The target is hydroxymyristoyl-ACP dehydratase from Aeromonas.

Target sequence: MDSSLLPALLARQVTSDGVQLLLHLSADLPWFAGHFPGAPLLPGVTQLQLAIHFARAEKLFTGEFQGMDQLKFQRPLRPDDRCWLILRAHGDGQLRFEYRLGSAEDVDTLPLASNGRVKLS

Starting nanobody: QVQLVESGGGLVQAGGSLRLSCAASGSISIFNIMGWYRQAPGKQRELVAAIEIFAEIFYADSVKGRFTISRDNAKNTVYLQMNSLKPGDTAVYYCNLQEFELFTAREYWGQGTQVTVSS

Modelled complex:
Amino acid sequence: MDSSLLPALLARQVTSDGVQLLLHLSADLPWFAGHFPGAPLLPGVTQLQLAIHFARAEKLFTGEFQGMDQLKFQRPLRPDDRCWLILRAHGDGQLRFEYRLGSAEDVDTLPLASNGRVKLS
Amino acid sequence: QVQLVESGGGLVQAGGSLRLSCAASGSISIFNIMGWYRQAPGKQRELVAAIEIFAEIFYADSVKGRFTISRDNAKNTVYLQMNSLKPGDTAVYYCNLQEFELFTAREYWGQGTQVTVSS
């Protein structure tokens, strides 16, 4: 797997109900090209895919994507941003994710960029 | 593998409205973004509007408030309602579909549909 196609993992913390991961969204990541020229943003579909990818790598879920709801996109994630991806597992095949903008270790103080709930089978 | 077919362009007087449609066919990833770009003679192609499959919407500043993008996910079809048209909106409008997989990105374009706004 070519790790240059994923955000760099700068820090990892285990929490009571999951994990939280500090990511660096390198400007060279392929999802910024084409979305959109002149004002690149991390696509909402990519934010979801990254949440699923890291949750699976952390063994929080197995199975296939079945849907999602409760999605909110409040702040853009831009090239070279640092953000925390917060993953919380529920025992019934549900994953909650949250992106928070910034790198401070007290993640609850950081602005919320996005959140949602993913259903996995 | 993906084909895009636009319709709905034409000639309209300033202040008028048009509705563009683009139907996507083929094997399409559920993690996609559909949208509309336009290109006027002598200018670069520019984003007009885009909509992610999960409903996040983006507009160019020049069309915000006048154009509305929507999609029907069951039909893989995107729509652009263009109101309050101005001569500066004259362009070929292209449908675009972007597929985002973690390790690949693919982009597909329609052949374009002409929109002409007369003063």

All structures and outcomes here were predicted by a model, and none was measured in an experiment.

The first variant changed the binder's Ile30 to Phe, Phe31 to Glu, Ala50 to Gly and Phe54 to Tyr (numbered sequentially, not by an antibody scheme). It was predicted to destabilize the complex greatly. In the starting design, Phe31 in CDR1 and Phe54 in CDR2 both lay against the target's Val45 and Leu48, while Ile30 met Phe65 and Ala50 met Phe36. A charge and a hydroxyl may suit that greasy surface poorly, but the variant could not be placed reliably, so its contacts were unknown.

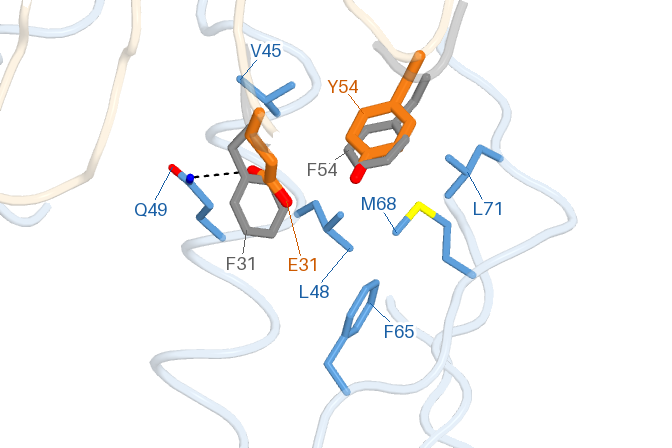
Phe54 to Tyr and Phe31 to Glu near the target's Val45, Leu48 and Phe65, with old side chains gray, new ones orange and target residues blue. Dashes in these pictures mark polar contacts in a single prediction; the text goes by what most predictions agree on, which may be fewer bonds.

Changing Phe100 to Ile and Ala105 to Ile, both in CDR3, gave a predicted gain and became the running best. Position 100 kept its backbone hydrogen bond to the target's Gln49 and its contact with Val45, trading Trp31 and Pro43 for His35. Ile105 grazed the target's Pro30 and Trp31, where alanine had made no lasting contact. Either the slimmer residue at 100 or the longer reach at 105 could have been responsible.

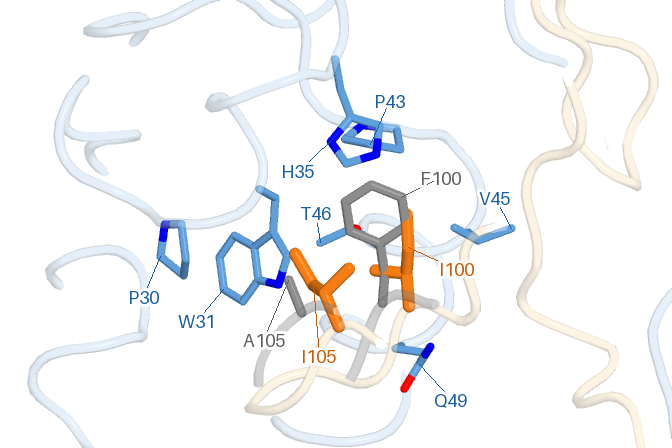
Phe100 to Ile and Ala105 to Ile beside the target's Pro30, Trp31, His35, Val45 and Gln49.

In CDR2, Phe54 to Ile and Glu56 to Val were together predicted to stabilize the complex, and both were carried forward. Ile54 covered much the same target patch as the ring had, including Val45, Met68, Leu71 and Phe73, though it lost Leu48. Position 56 stayed against the target's Phe73, and valine is plausibly a better neighbor for that ring than a carboxylate, which prefers water.

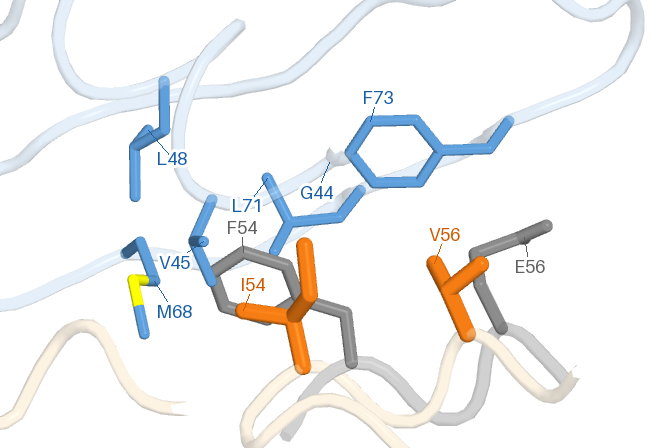
Phe54 to Ile and Glu56 to Val with the target's Val45, Met68, Leu71 and Phe73.

The next variant combined Ile30 to Val, Phe58 to Thr, Gln98 to Trp and Phe103 to Leu. The prediction hardly moved, and the running best stood. Val30 and Thr58 still met the target's Phe65 and Phe36, respectively, and Leu103 reached Met1 and Leu5 as well as Leu6. Trp98 exchanged a hydrogen bond to the target's Gly34 backbone for contact with Trp31, Gly34 and His35. The added packing may simply have offset what was lost.

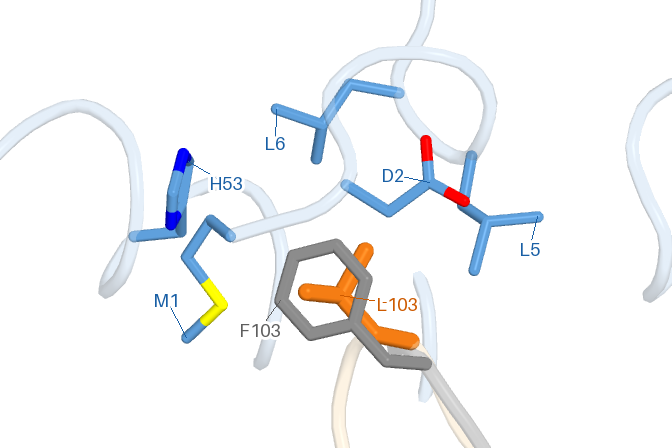
Phe103 to Leu near the target's Met1, Leu5 and Leu6.

Gln98 to Lys, paired with the reversal Ile100 to Phe, was expected to hurt and was dropped. Lys98 preserved the hydrogen bond to the target's Gly34, and Phe100 touched Trp31, His35 and Val45 in addition to Pro43. These contacts do not explain the loss, a reminder that touching more of the target need not mean fitting it better.

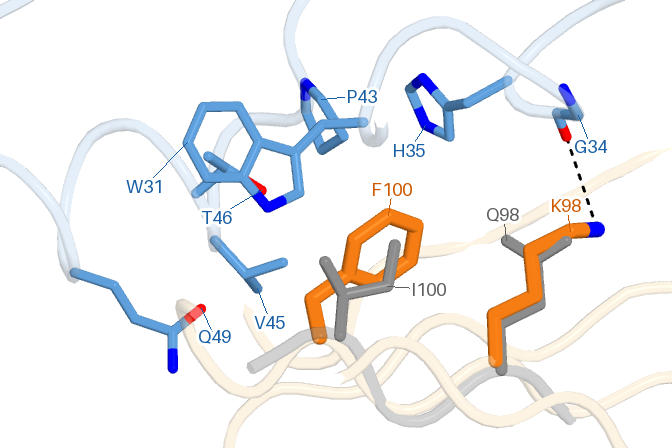
Ile100 to Phe and Gln98 to Lys alongside the target's Trp31, Gly34, His35 and Pro43.

Phe31 to Leu, Glu52 to Gln, Phe58 to Tyr and Phe103 to Val added up to a large predicted loss. Leu31 gave up the target's Val45 and Phe65 while picking up Met68. Gln52 still hydrogen-bonded to the backbone of Gly44 and Val45, but no longer nestled against Pro43 or Val45. Backbone NH groups at the start of a helix often favor a negative partner, so losing the charge may have mattered, as may losing the ring at 31.

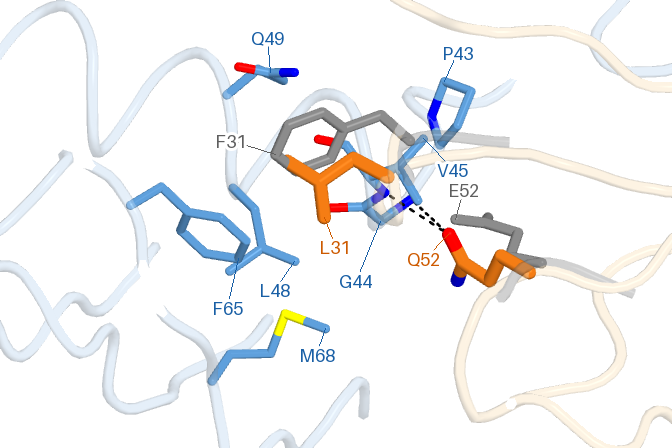
Glu52 to Gln and Phe31 to Leu near the target's Pro43, Gly44, Val45 and Phe65.

With Gln98 to Ser and Ile100 to Gln, predicted stability stayed about level, and neither replacement was kept. Ser98 lost the bond to the target's Gly34, which suggests that bond was dispensable. Gln100 touched the target's Val45 instead of Pro43 and retained the hydrogen bond to Gln49, which uses the binder's backbone and so can survive a change of side chain.

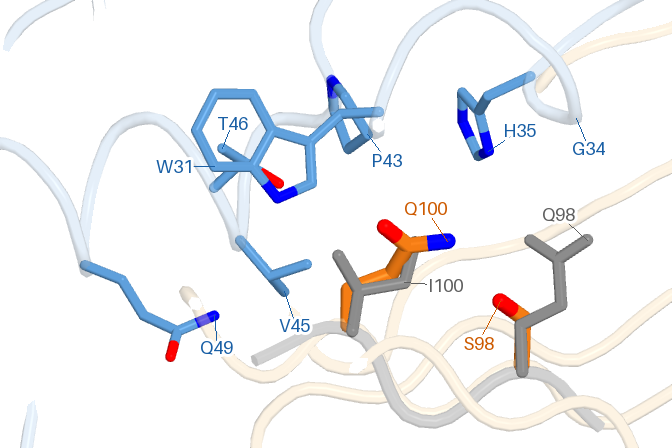
Ile100 to Gln and Gln98 to Ser with the target's Gly34, Pro43, Val45 and Gln49.

Phe31 to Asn and Glu52 to Asn came next and were expected to hurt badly. In the running best, Phe31 covered the target's Val45, Gln49 and Phe65, and Glu52 bonded to the backbone of Gly44 and Val45. Asparagine offers neither the ring's broad nonpolar face nor glutamate's reach and charge. That is a likely explanation, though no trustworthy arrangement of the complex emerged to check it against.

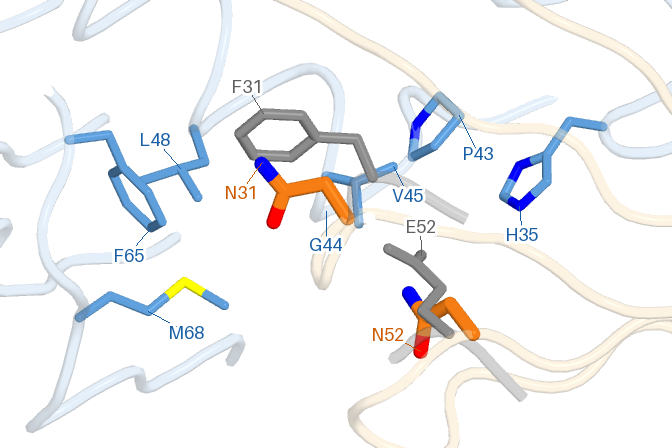
Glu52 to Asn and Phe31 to Asn beside the target's Gly44, Val45 and Phe65.

A variant carrying Ile33 to Met, Gln98 to Asn, Ile100 to Gln and Leu102 to Gly was predicted to destabilize the complex severely. Leu102 in CDR3 had rested against the target's Trp31, Gln49, Leu50 and His53, whereas glycine only brushed Gln49. The hydrogen bonds from binder positions 98 and 100 disappeared, and Met33 lost Pro43 and Val45. Since Gln100 had been tolerated earlier, the missing leucine is a stronger suspect.

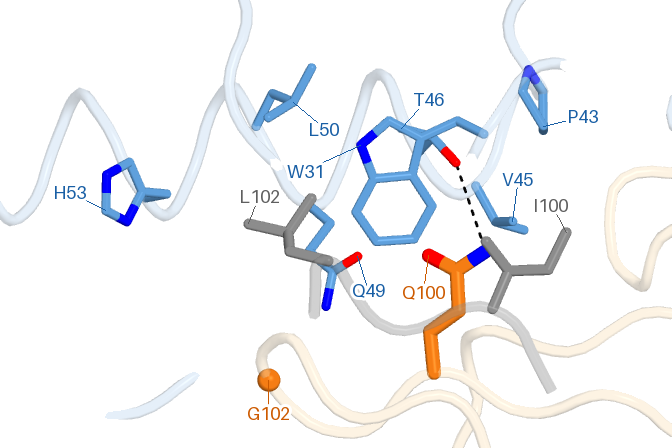
Ile100 to Gln and Leu102 to Gly near the target's Trp31, Gln49, Leu50 and His53.

For Ile30 to Val, Phe31 to Tyr, Leu102 to Met and Ile105 to Val, the result was a steep predicted loss. Neither Val30 nor Tyr31 reached the target's Phe65, and Val105 lost Pro30. Met102 held most of leucine's contacts and added a backbone hydrogen bond to the target's Trp31. Each replacement was chemically mild, but leaving Phe65 uncovered by CDR1 may have been costly.

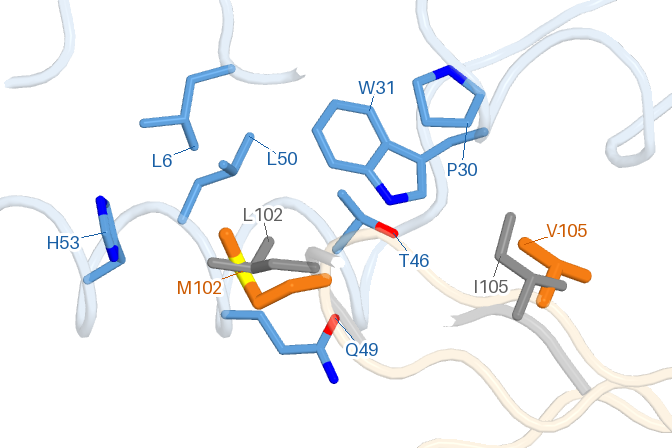
Leu102 to Met and Ile105 to Val with the target's Pro30, Trp31, Leu50 and His53.

Ile54 to Val with Glu101 to Gln was expected neither to help nor to hurt, leaving the running best in place. Valine met the same target residues as isoleucine, including Met68, Leu71 and Phe73, so this patch seemed content with either branched side chain. Position 101 only skimmed the target's Trp31 and Gln49, with or without its charge.

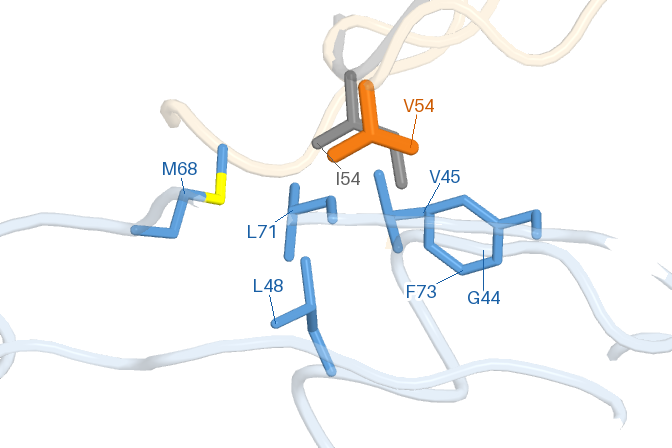
Ile54 to Val among the target's Val45, Met68, Leu71 and Phe73.

Another variant brought together Ile53 to Ser, Phe58 to Tyr, Gln98 to Lys and Glu101 to Gly. It was predicted to stabilize the complex and took over as the running best. Tyr58 kept the target's Phe36 and exchanged Ala39 for His35 and Leu41. Gly101 formed a backbone hydrogen bond to the target's Trp31, perhaps because glycine lets a loop bend more freely. Lys98 both bonded to and leaned on Gly34, while position 53 remained peripheral. Tyr58 and Lys98 had each appeared in a losing variant, and no single replacement can take the credit.

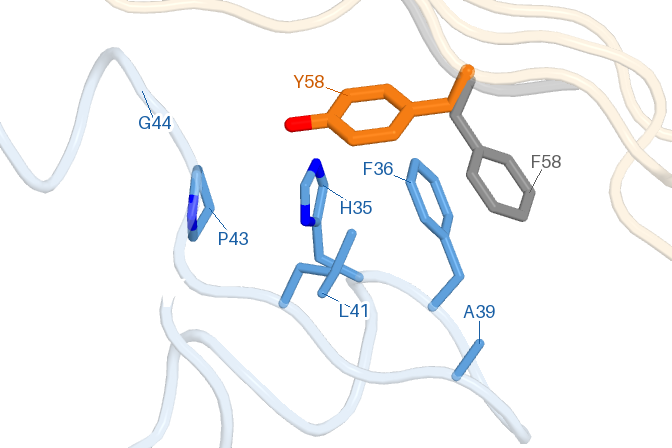
Phe58 to Tyr beside the target's His35, Phe36 and Leu41.

Changing Asn32 to Tyr and Val56 to Arg produced a predicted loss. Position 32 stayed at the fringe of the target's Val45. Arg56 kept contact with Phe73 and gained a hydrogen bond to the Leu42 backbone, while the target's Leu48 passed from the binder's Ile54, which had regained it, to Phe31. The new bond may not have repaid the cost of partly burying a charge.

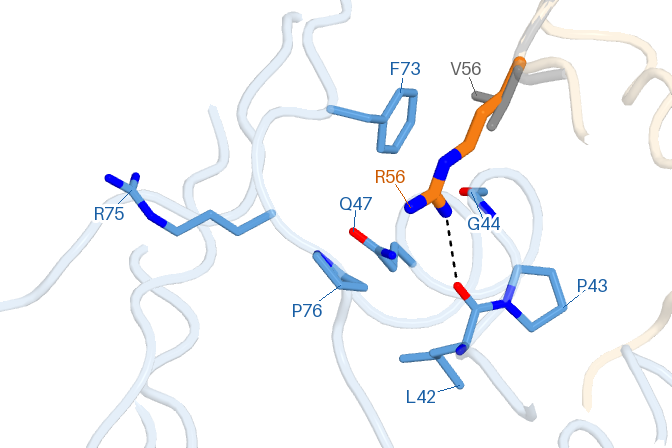
Val56 to Arg near the target's Leu42, Phe73 and Arg75.

Phe31 to Ser and Ile105 to Leu were predicted to destabilize the complex. Ser31 hydrogen-bonded to the target's Gln49 but let go of Val45 and Phe65. Leu105 made only glancing contact with Pro30, where isoleucine had settled against both Pro30 and Trp31. One polar bond was apparently poor compensation for the nonpolar contact lost.

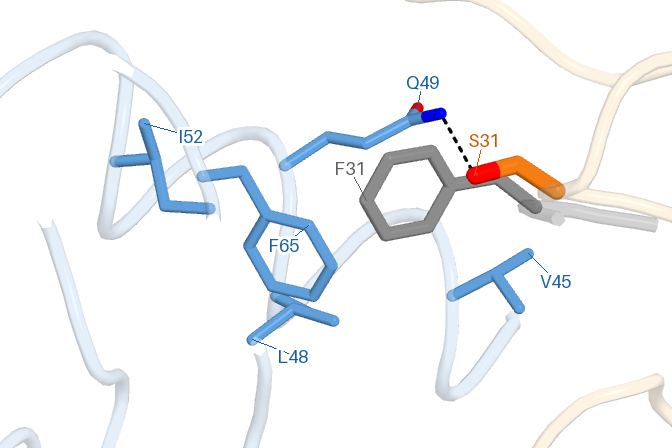
Phe31 to Ser with the target's Val45, Gln49 and Phe65.

Together, Ile30 to Phe, Phe31 to Leu, Ile33 to Leu and Lys98 to Ile were expected to hurt a great deal. Phe30 added the target's Met68, but Leu31 lost Phe65, and Leu33 shifted from His35 and Pro43 to Phe36. Ile98 met His35 and made no bond to Gly34. All the CDR1 replacements were hydrophobic, which hints that this surface is sensitive to shape as well as greasiness.

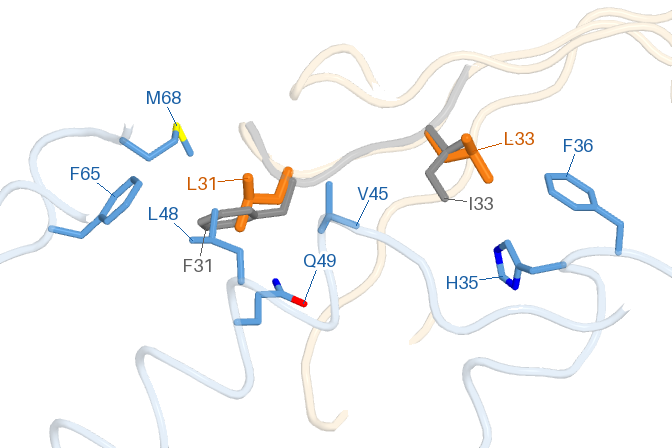
Phe31 to Leu and Ile33 to Leu near the target's His35, Phe36, Val45 and Phe65.

Asn32 to Leu, Ala50 to Tyr, Glu52 to Ala and Leu102 to Phe gave a large predicted loss. The model could not settle on how this variant sat, leaving only the old contacts as clues. Alanine cannot make Glu52's side-chain hydrogen bonds to the target. The new rings may also have been too bulky, at 50 against the target's Phe36 and at 102 against Leu50 and His53.

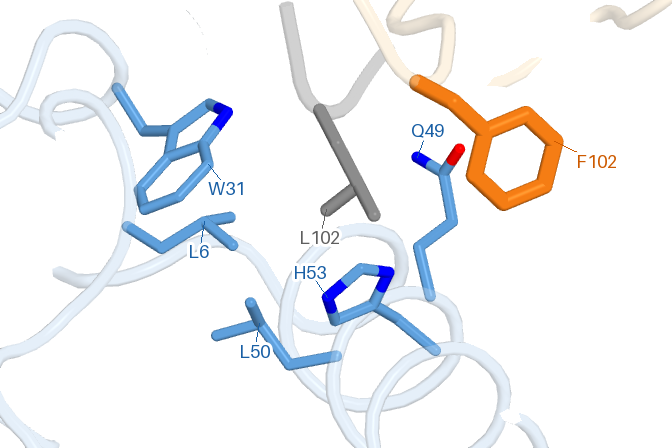
Leu102 to Phe, laid onto the earlier design's pose, beside the target's Leu6, Gln49, Leu50 and His53.

The best design overall carried Ile53 to Ser, Phe54 to Ile, Glu56 to Val, Phe58 to Tyr, Gln98 to Lys, Phe100 to Ile, Glu101 to Gly and Ala105 to Ile. It represented a large predicted gain over the start, with a confidently modelled interface.

Final sequence: QVQLVESGGGLVQAGGSLRLSCAASGSISIFNIMGWYRQAPGKQRELVAAIESIAVIYYADSVKGRFTISRDNAKNTVYLQMNSLKPGDTAVYYCNLKEIGLFTIREYWGQGTQVTVSS

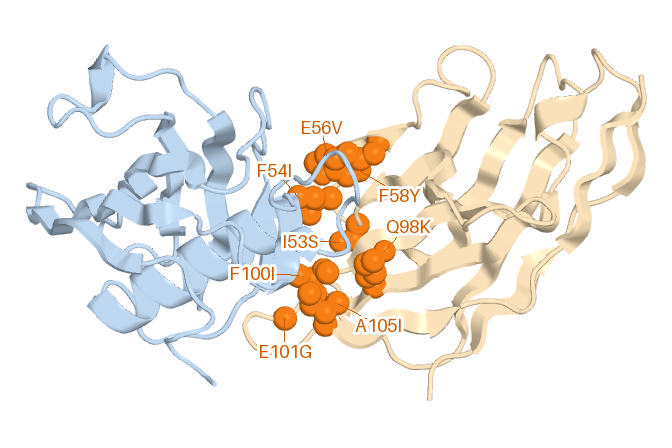
The whole final complex, with the target pale blue, the binder pale orange and side chains that differ from the start as orange spheres.

Against this target, the predictions favor a mostly nonpolar interface pinned by backbone hydrogen bonds. Its apparent anchors are the binder's Phe31 on the target's Val45 and Phe65, Glu52 at the backbone of Gly44 and Val45, and Leu102 against Gln49, Leu50 and His53. Every variant that replaced one of these fared worse, though always alongside other replacements.

Around those anchors, the predictions favor keeping isoleucine at binder positions 30 and 33, with branched nonpolar residues at 54 and 56 for the target's Phe73 patch and isoleucine at 105 for Pro30 and Trp31. Tyrosine at 58 and glycine at 101 were favored as part of a group. Position 100 seems to prefer isoleucine or glutamine to phenylalanine, with its backbone bonded to the target's Gln49, while 98 is more forgiving. The predictions argue against a charge at 56, against stripping the charge from 52 or the side chain from 102, and against giving up well-fitted nonpolar contact for an extra hydrogen bond.